# A nanobody against an anti-sigma factor antagonist

Target, anti-sigma factor antagonist: MSQTMSGIDPRSTPHPTEHTVGETTVVELRGEIDIFTAPPLAARLDALTAALHPDLVLDLRSTAFIDCTGLGVLCRARNRTEARYGRLRLVTDSAGFRRILRAVGLAGVFELHSSLNEALAGTPAAVATG

Starting nanobody, numbered sequentially: QVQLQESGGGLVQAGGSLRLSCAVSGSISIPLGMGWYRQAPGKQREFVASITLAGSTKYRDSVKGRFTISRDNAKNTVYLQMNSLKPEDTAVYYCNAEPFGFRLHGEPIRYWGQGTQVTVSS

The two are predicted to dock like this:
């Protein structure tokens, strides 16, 4: 008998959590990032990328699921950050996430780190050398 | 309710051509990847070709140059153009789709069609 409940409750934590390390804002994304949860996330990331030189880390280590709407939110944040001379880093150790980025044509688009400490060290680690 | 429906199989003489189609329907966004596998009687199912949403393709070595995979994202449909068919290509061909929307940990989910028979006579 298949499970009738996934263990994910979309009503329990609609907002990401944030904290600051130095000048870097770390946004922890938990659970699912999909069509139902993306609008408030997009609004918050727009606010965090509104000024010049946004300095963001998006921590996906507690993210269980992402769909194309969710990926679009990440792309928008990255584009806004670049337009404003900032830096956006993603934290994930998911090989599946990298495979998905390649499959949609986004290989090398995001600065990826496997841990929060690596992302906060100030040196890009996951940029492809070509 | 994701459903994959293959069509285009049949009987063809060696050297001939067939074009397989597979339409994906149901509660699914555009598939991240689509592909074809085949299984001859008494043998394991084997990879034939795949194509990602970005258009990147892969082929089994024995079909390179003879088969071409393509997709129409507006129709959620993948095609396999099979040219220069050989008796060794005789098999049931199965369509496969990986949905967009993935768990960041664990194995990718894949959906399979019912299969379409391709028979290449010598």
């Amino acid at each position: 008998m298949s499970q009738t409940m996934s263990g994910i409750d979309p009503r329990s934590t609609p907002h990401p959590t944030e904290h600051t390390v130095g000048e870097t804002t770390v946004v922890e994304l938990r659970g699912e990032i999909d069509i139902f949860t993306a609008p408030p996330l997009a609004a918050r990331l727009d606010a965090l990328t509104a000024a010049l030189h946004p300095d963001l880390v998006l921590d996906l280590r507690s993210t269980a699921f992402i769909d194309c709407t969710g990926l679009g939110v990440l792309c928008r944040a990255r584009n806004r950050t670049e337009a404003r001379y900032g830096r956006l880093r993603l934290v994930t150790d998911s090989a599946g996430f990298r495979r998905i980025l390649r499959a949609v044509g986004l290989a090398g688009v995001f600065e990826l780190h496997s841990s929060l400490n690596e992302a906060l060290a100030g040196t890009p680690a996951a940029v492809a050398t070509g | 309710q994701v459903q994959l429906q293959e069509s285009g199989g049949g009987l063809v003489q060696a050297g001939g051509s067939l074009r397989l189609s597979c339409a994906v329907s149901g509660s699914i966004s555009i598939p991240l990847g689509m592909g074809w596998y085949r299984q001859a009687p008494g043998k394991q199912r084997e990879f034939v070709a795949s194509i990602t949403l970005a258009g990147s393709t892969k082929y089994r070595d024995s079909v390179k140059g003879r088969f071409t995979i393509s997709r129409d994202n507006a129709k959620n449909t993948v095609y396999l153009q099979m040219n220069s068919l050989k008796p060794e290509d005789t098999a049931v061909y199965y369509c496969n789709a990986e949905p967009f929307g993935f768990r960041l940990h664990g194995e990718p989910i894949r959906y399979w069609g019912q299969g379409t028979q391709v028979t290449v006579s010598s």

All structures and binding effects here come from computation, not measurement.

## CDR1 and CDR2 at the target helix

In the first round, A54F is predicted to reduce affinity relative to the starting design. Binder A54, in CDR2, makes a backbone hydrogen bond with target A103 and packs against target V104. With phenylalanine, no reliable pose emerges, perhaps because a ring cannot fit where the backbones come so close. The starting design remains the template, the best so far.

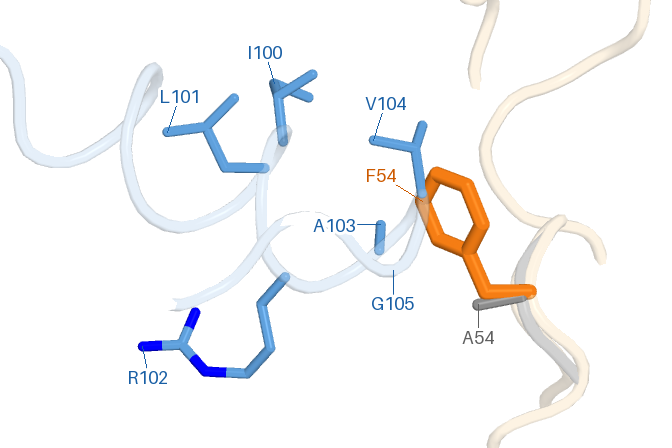
A54F overlaid on the earlier pose near target A103 and V104, with the old side chain gray, the new one orange and target residues blue. These views use one predicted model apiece and draw its polar contacts as dashes; the text follows the consensus of the predictions, so the two can differ.

Next come L32G and L53F together. Predicted outcome: loss of affinity. Binder L32, in CDR1, rests on target I100 and A103, while binder L53, in CDR2, only grazes target A103 and V104. The variant has no dependable pose, and either lost packing or added bulk could be responsible.

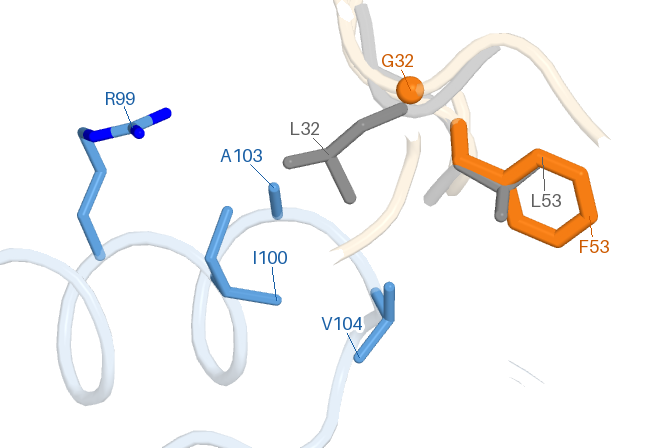
L32G and L53F overlaid on the earlier pose near target I100, A103 and V104.

## CDR3 along the target strand

If the template takes L104G, it is expected to bind less strongly. In CDR3, binder L104 packs against target T63, F65, I66, S94 and F97, and its backbone hydrogen-bonds to A64 and S94. Glycine leaves the pose uncertain, suggesting that this side chain anchors the loop.

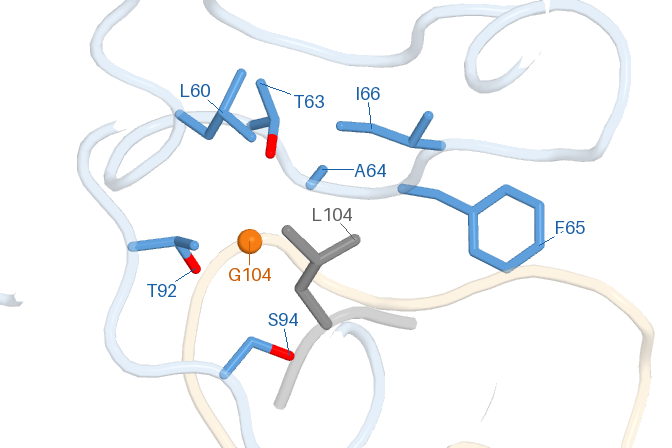
L104G beside target T63, F65, I66 and S94.

G101F is predicted to preserve the template's affinity. Binder G101 skims target F65, I66 and D67, whereas the ring settles against D67. A charged aspartate is a poor partner for phenylalanine, which may explain the lack of benefit. Glycine stays.

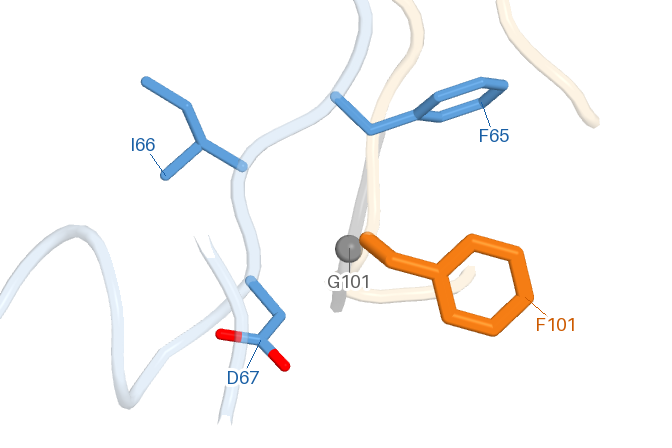
G101F beside target F65, I66 and D67.

## Around target R99

Now G33F, in CDR1. Predicted outcome: gain of affinity. The glycine has no stable contact, but phenylalanine packs on target R99 and A103, plausibly covering the alanine's methyl group and the arginine's hydrocarbon stem. Binder R110 also ends up near the like-charged target R99. G33F enters the template.

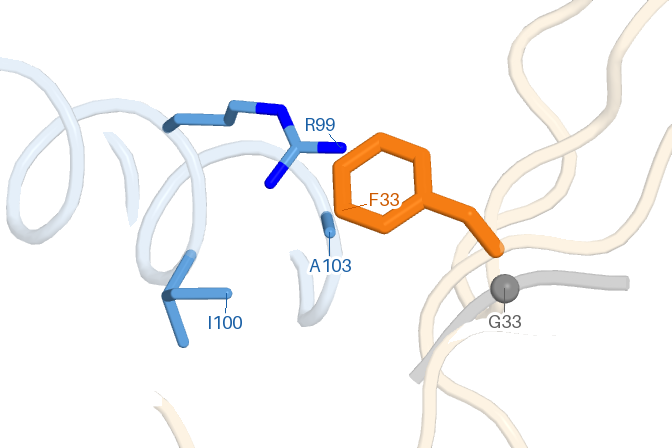
G33F beside target R99, I100 and A103.

With F33L and E98Y, the nanobody is expected to bind far less strongly. The pair removes both the ring on target R99 and A103 and the salt bridge from binder E98 to that same arginine. No convincing pose remains, and the two effects cannot be separated.

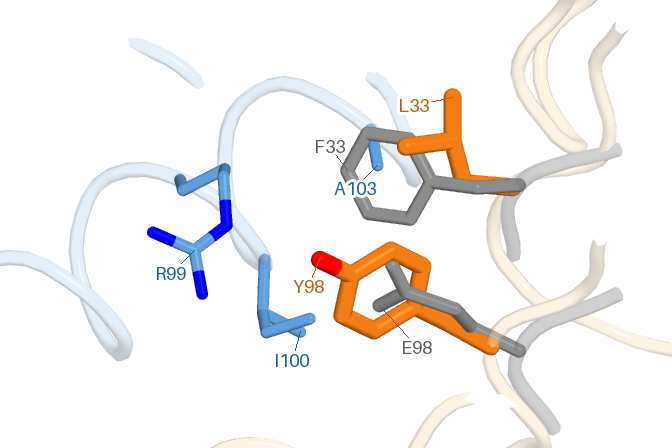
F33L and E98Y beside target R99, I100 and A103.

## The flanks of CDR3

G101A is predicted to enhance affinity over the template. Alanine turns glycine's glancing contact into packing on target F65 and D67, and binder L53 gains a backbone hydrogen bond with target A103. A methyl group may suit this spot better than the ring tried earlier, while also steadying the loop. G101A is carried forward.

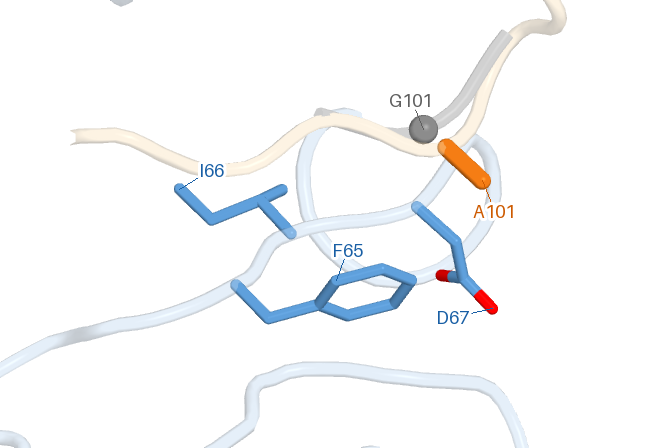
G101A beside target F65, I66 and D67.

The next change is G106E. Predicted outcome: loss of affinity. Neither residue makes steady contact with the target. New contacts appear elsewhere, including a salt bridge from binder R103 to target E32, but binder F102 leaves target F97 and binder L104 leaves target F65 and S94. Glycine may permit a loop shape that seats those side chains.

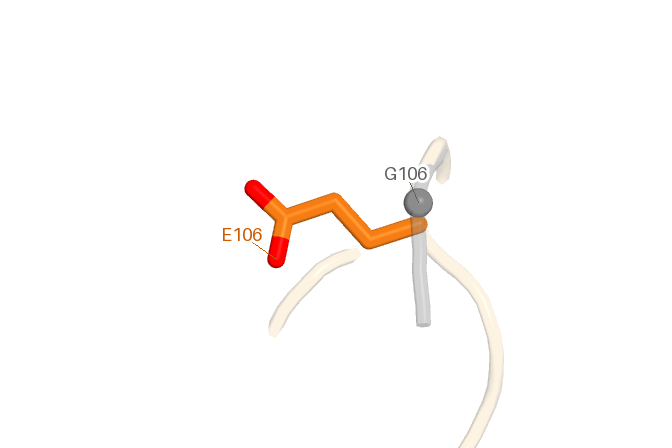
G106E, with no target residue close enough to draw.

If the template takes R110H, it is expected to bind less strongly. Histidine removes the like charge near target R99 but makes no lasting contact, and binder F102 loses its packing on target F97. The local contacts do not explain this loss. Arginine stays.

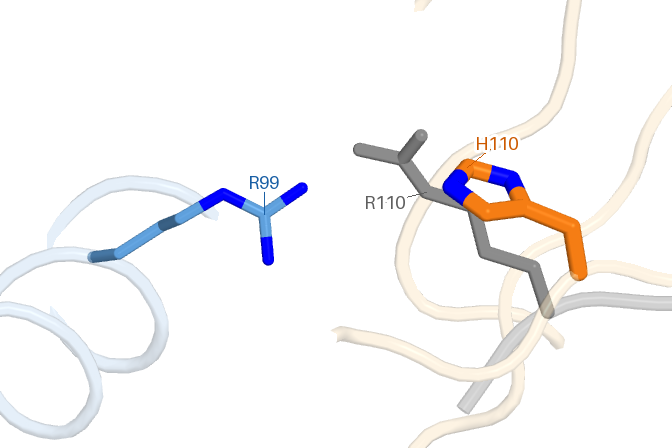
R110H near target R99.

## The hydrophobic tip of CDR3

F33L with F102L is predicted to reduce affinity sharply. Binder L33 loses the ring's contacts with target R99 and A103. Binder F102 packs on target I66, F97 and I100 and shares a backbone hydrogen bond with I66; leucine keeps only I100. Binder L104 also slips off target F65 and S94. Both heavy losses so far include F33L, though it is never tried alone.

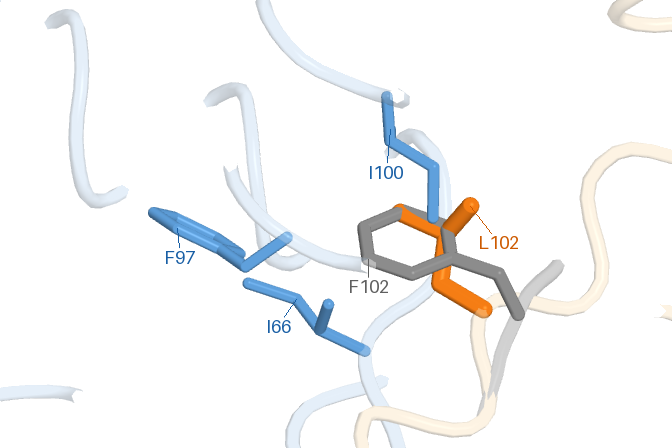
F102L beside target I66, F97 and I100.

Next, L104F with H105F. Predicted outcome: gain of affinity. Binder F104 keeps leucine's packing partners and the backbone bond to target A64, gives up the bond to S94, and reaches target L60. Binder position 105 shifts from target S94 to A64, and binder F102 adds target G96. Fuller hydrophobic packing is a plausible cause, although this round cannot divide the credit. Both changes join the template.

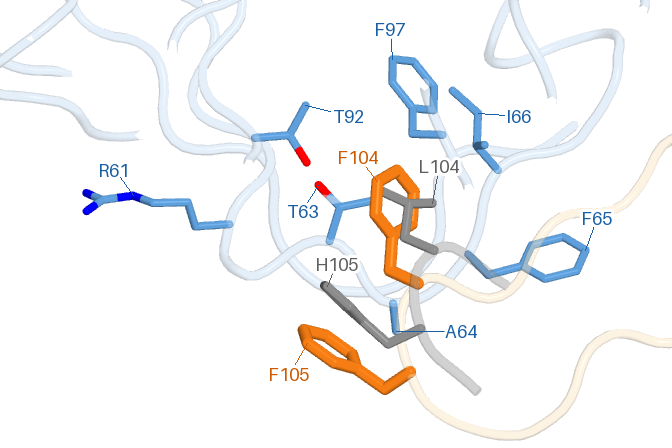
L104F and H105F beside target T63, A64, F65, I66 and F97.

If F104L is made with F105 left in place, the nanobody is expected to bind far less strongly. Leucine regains the hydrogen bond to target S94 but loses L60 and F65, while binder F102 lets go of target I66 and F97. This isolates the ring at 104 as important in this template, probably for seating its neighbor too.

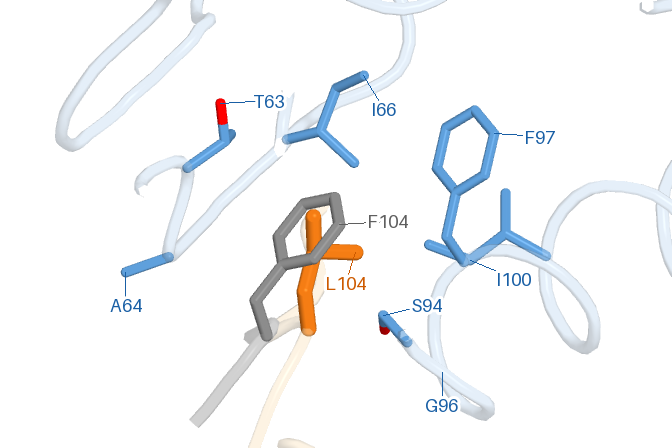
F104L beside target T63, A64, I66, S94 and F97.

F102V is predicted to reduce affinity greatly against the template. Valine keeps the backbone bond to target I66 and the packing on I100, but no longer packs on I66, G96 or F97. It seems too short to span this hydrophobic patch.

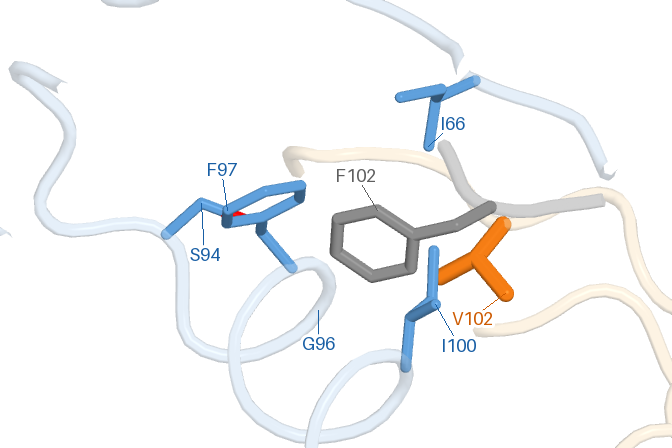
F102V beside target I66, G96, F97 and I100.

Then T52D with F102L. Predicted outcome: essentially unchanged affinity. In CDR2, binder D52 touches target A103 as threonine does. This time binder L102 retains all of phenylalanine's contacts, including target I66, G96, F97 and I100. Leucine may suffice when binder F33 and F104 are present, though T52D could mask a cost. Neither change is kept.

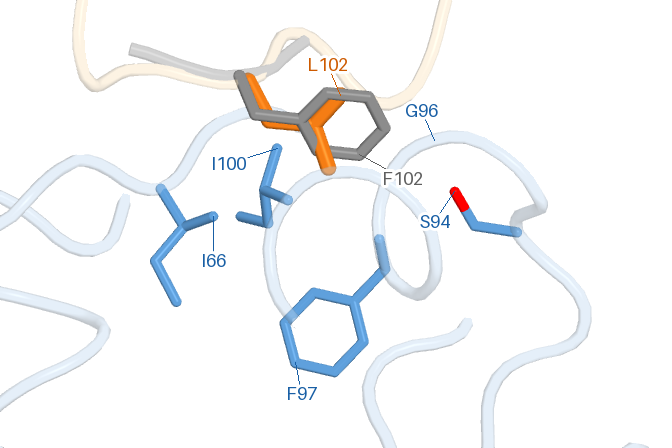
F102L beside target I66, G96, F97 and I100.

## CDR1 and CDR3 across the site

If the template takes F33Y, it is expected to bind less strongly. Tyrosine packs on target R99 and A103 just as phenylalanine does, so the contacts offer no explanation. Its hydroxyl may lose water without finding a partner.

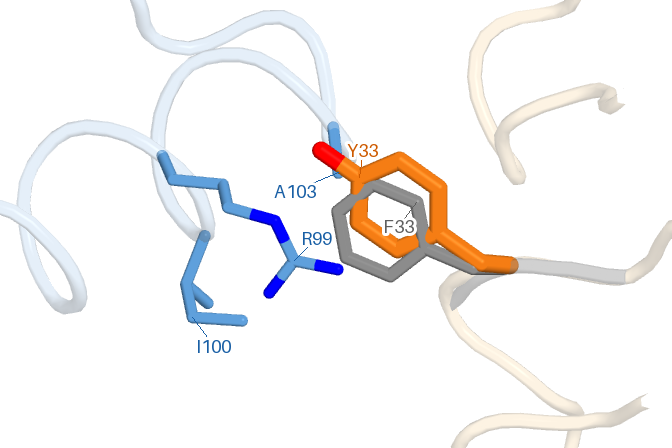
F33Y beside target R99, I100 and A103.

S29F with F104L is predicted to reduce affinity substantially. In CDR1, binder F29 reaches target C68, where serine has no regular contact. Binder L104 again loses target L60 and F65, and binder F102 loses target G96. F104L alone causes a large predicted loss, and the new ring does not rescue it.

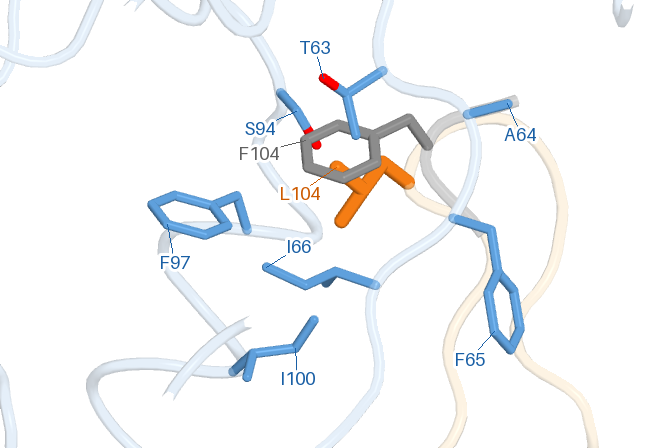
F104L beside target A64, F65, I66 and F97.

The next round tries R110E. Predicted outcome: no appreciable change in affinity. Glutamate removes the like charge near target R99 but forms no steady salt bridge, while binder L32 picks up target V104. Since histidine does not help either, that repulsion appears to matter little. R110 remains.

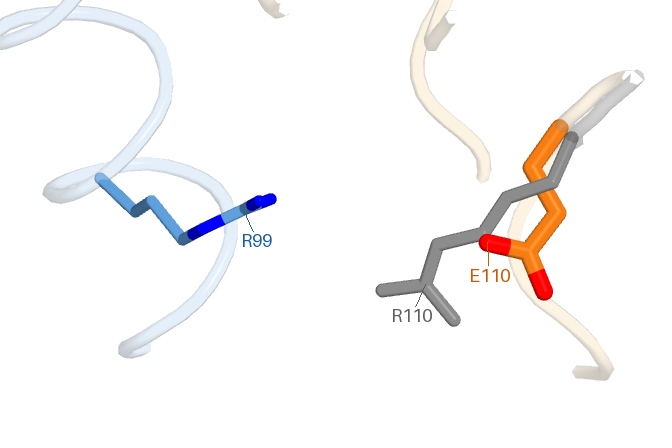
R110E near target R99.

With F104T, the template is expected to bind far less strongly. Threonine hydrogen-bonds to the backbone of target T63 and retains its contacts with A64, but abandons the rest of the ring's packing, including L60, F65, I66 and F97. A small polar side chain apparently cannot replace that buried surface.

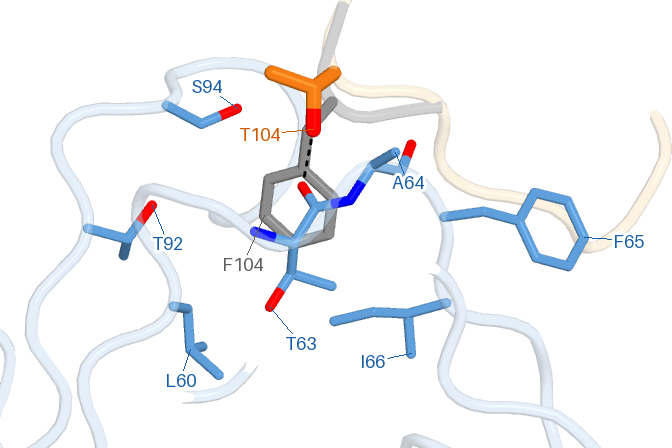
F104T beside target L60, T63, A64, F65 and I66.

## The whole interface

The best design carries G33F, G101A, L104F and H105F. It has a confidently modelled interface and is predicted to bind far more strongly than the starting nanobody.

Final sequence: QVQLQESGGGLVQAGGSLRLSCAVSGSISIPLFMGWYRQAPGKQREFVASITLAGSTKYRDSVKGRFTISRDNAKNTVYLQMNSLKPEDTAVYYCNAEPFAFRFFGEPIRYWGQGTQVTVSS

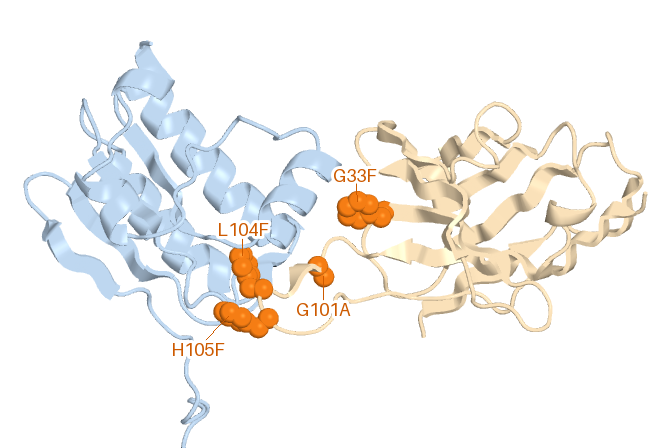
The final complex, with the target pale blue, the binder pale orange and side chains that differ from the start as orange spheres.

The predictions favor hydrophobic CDR3 side chains set against the target, with backbone hydrogen bonds to target A64 and I66. Binder position 104 does best with phenylalanine, reaching target L60, F65, I66 and F97. Position 102 needs enough length to cover target I66, F97 and I100: phenylalanine serves, and leucine may in some settings. Alanine suits binder 101, while the separate benefit of binder F105 is unproven.

On the target helix, the predictions favor phenylalanine at binder 33 over target R99 and A103, and a small residue at binder 54. The salt bridge from binder E98 to target R99 and the packing of binder F100 on target C68, L71 and V104 persist, though neither is tested alone.

The modelled results argue against shrinking binder 104, valine at 102, tyrosine at 33, a ring at 54 and glutamate in place of G106. Removing the positive charge at binder 110 brings no predicted gain.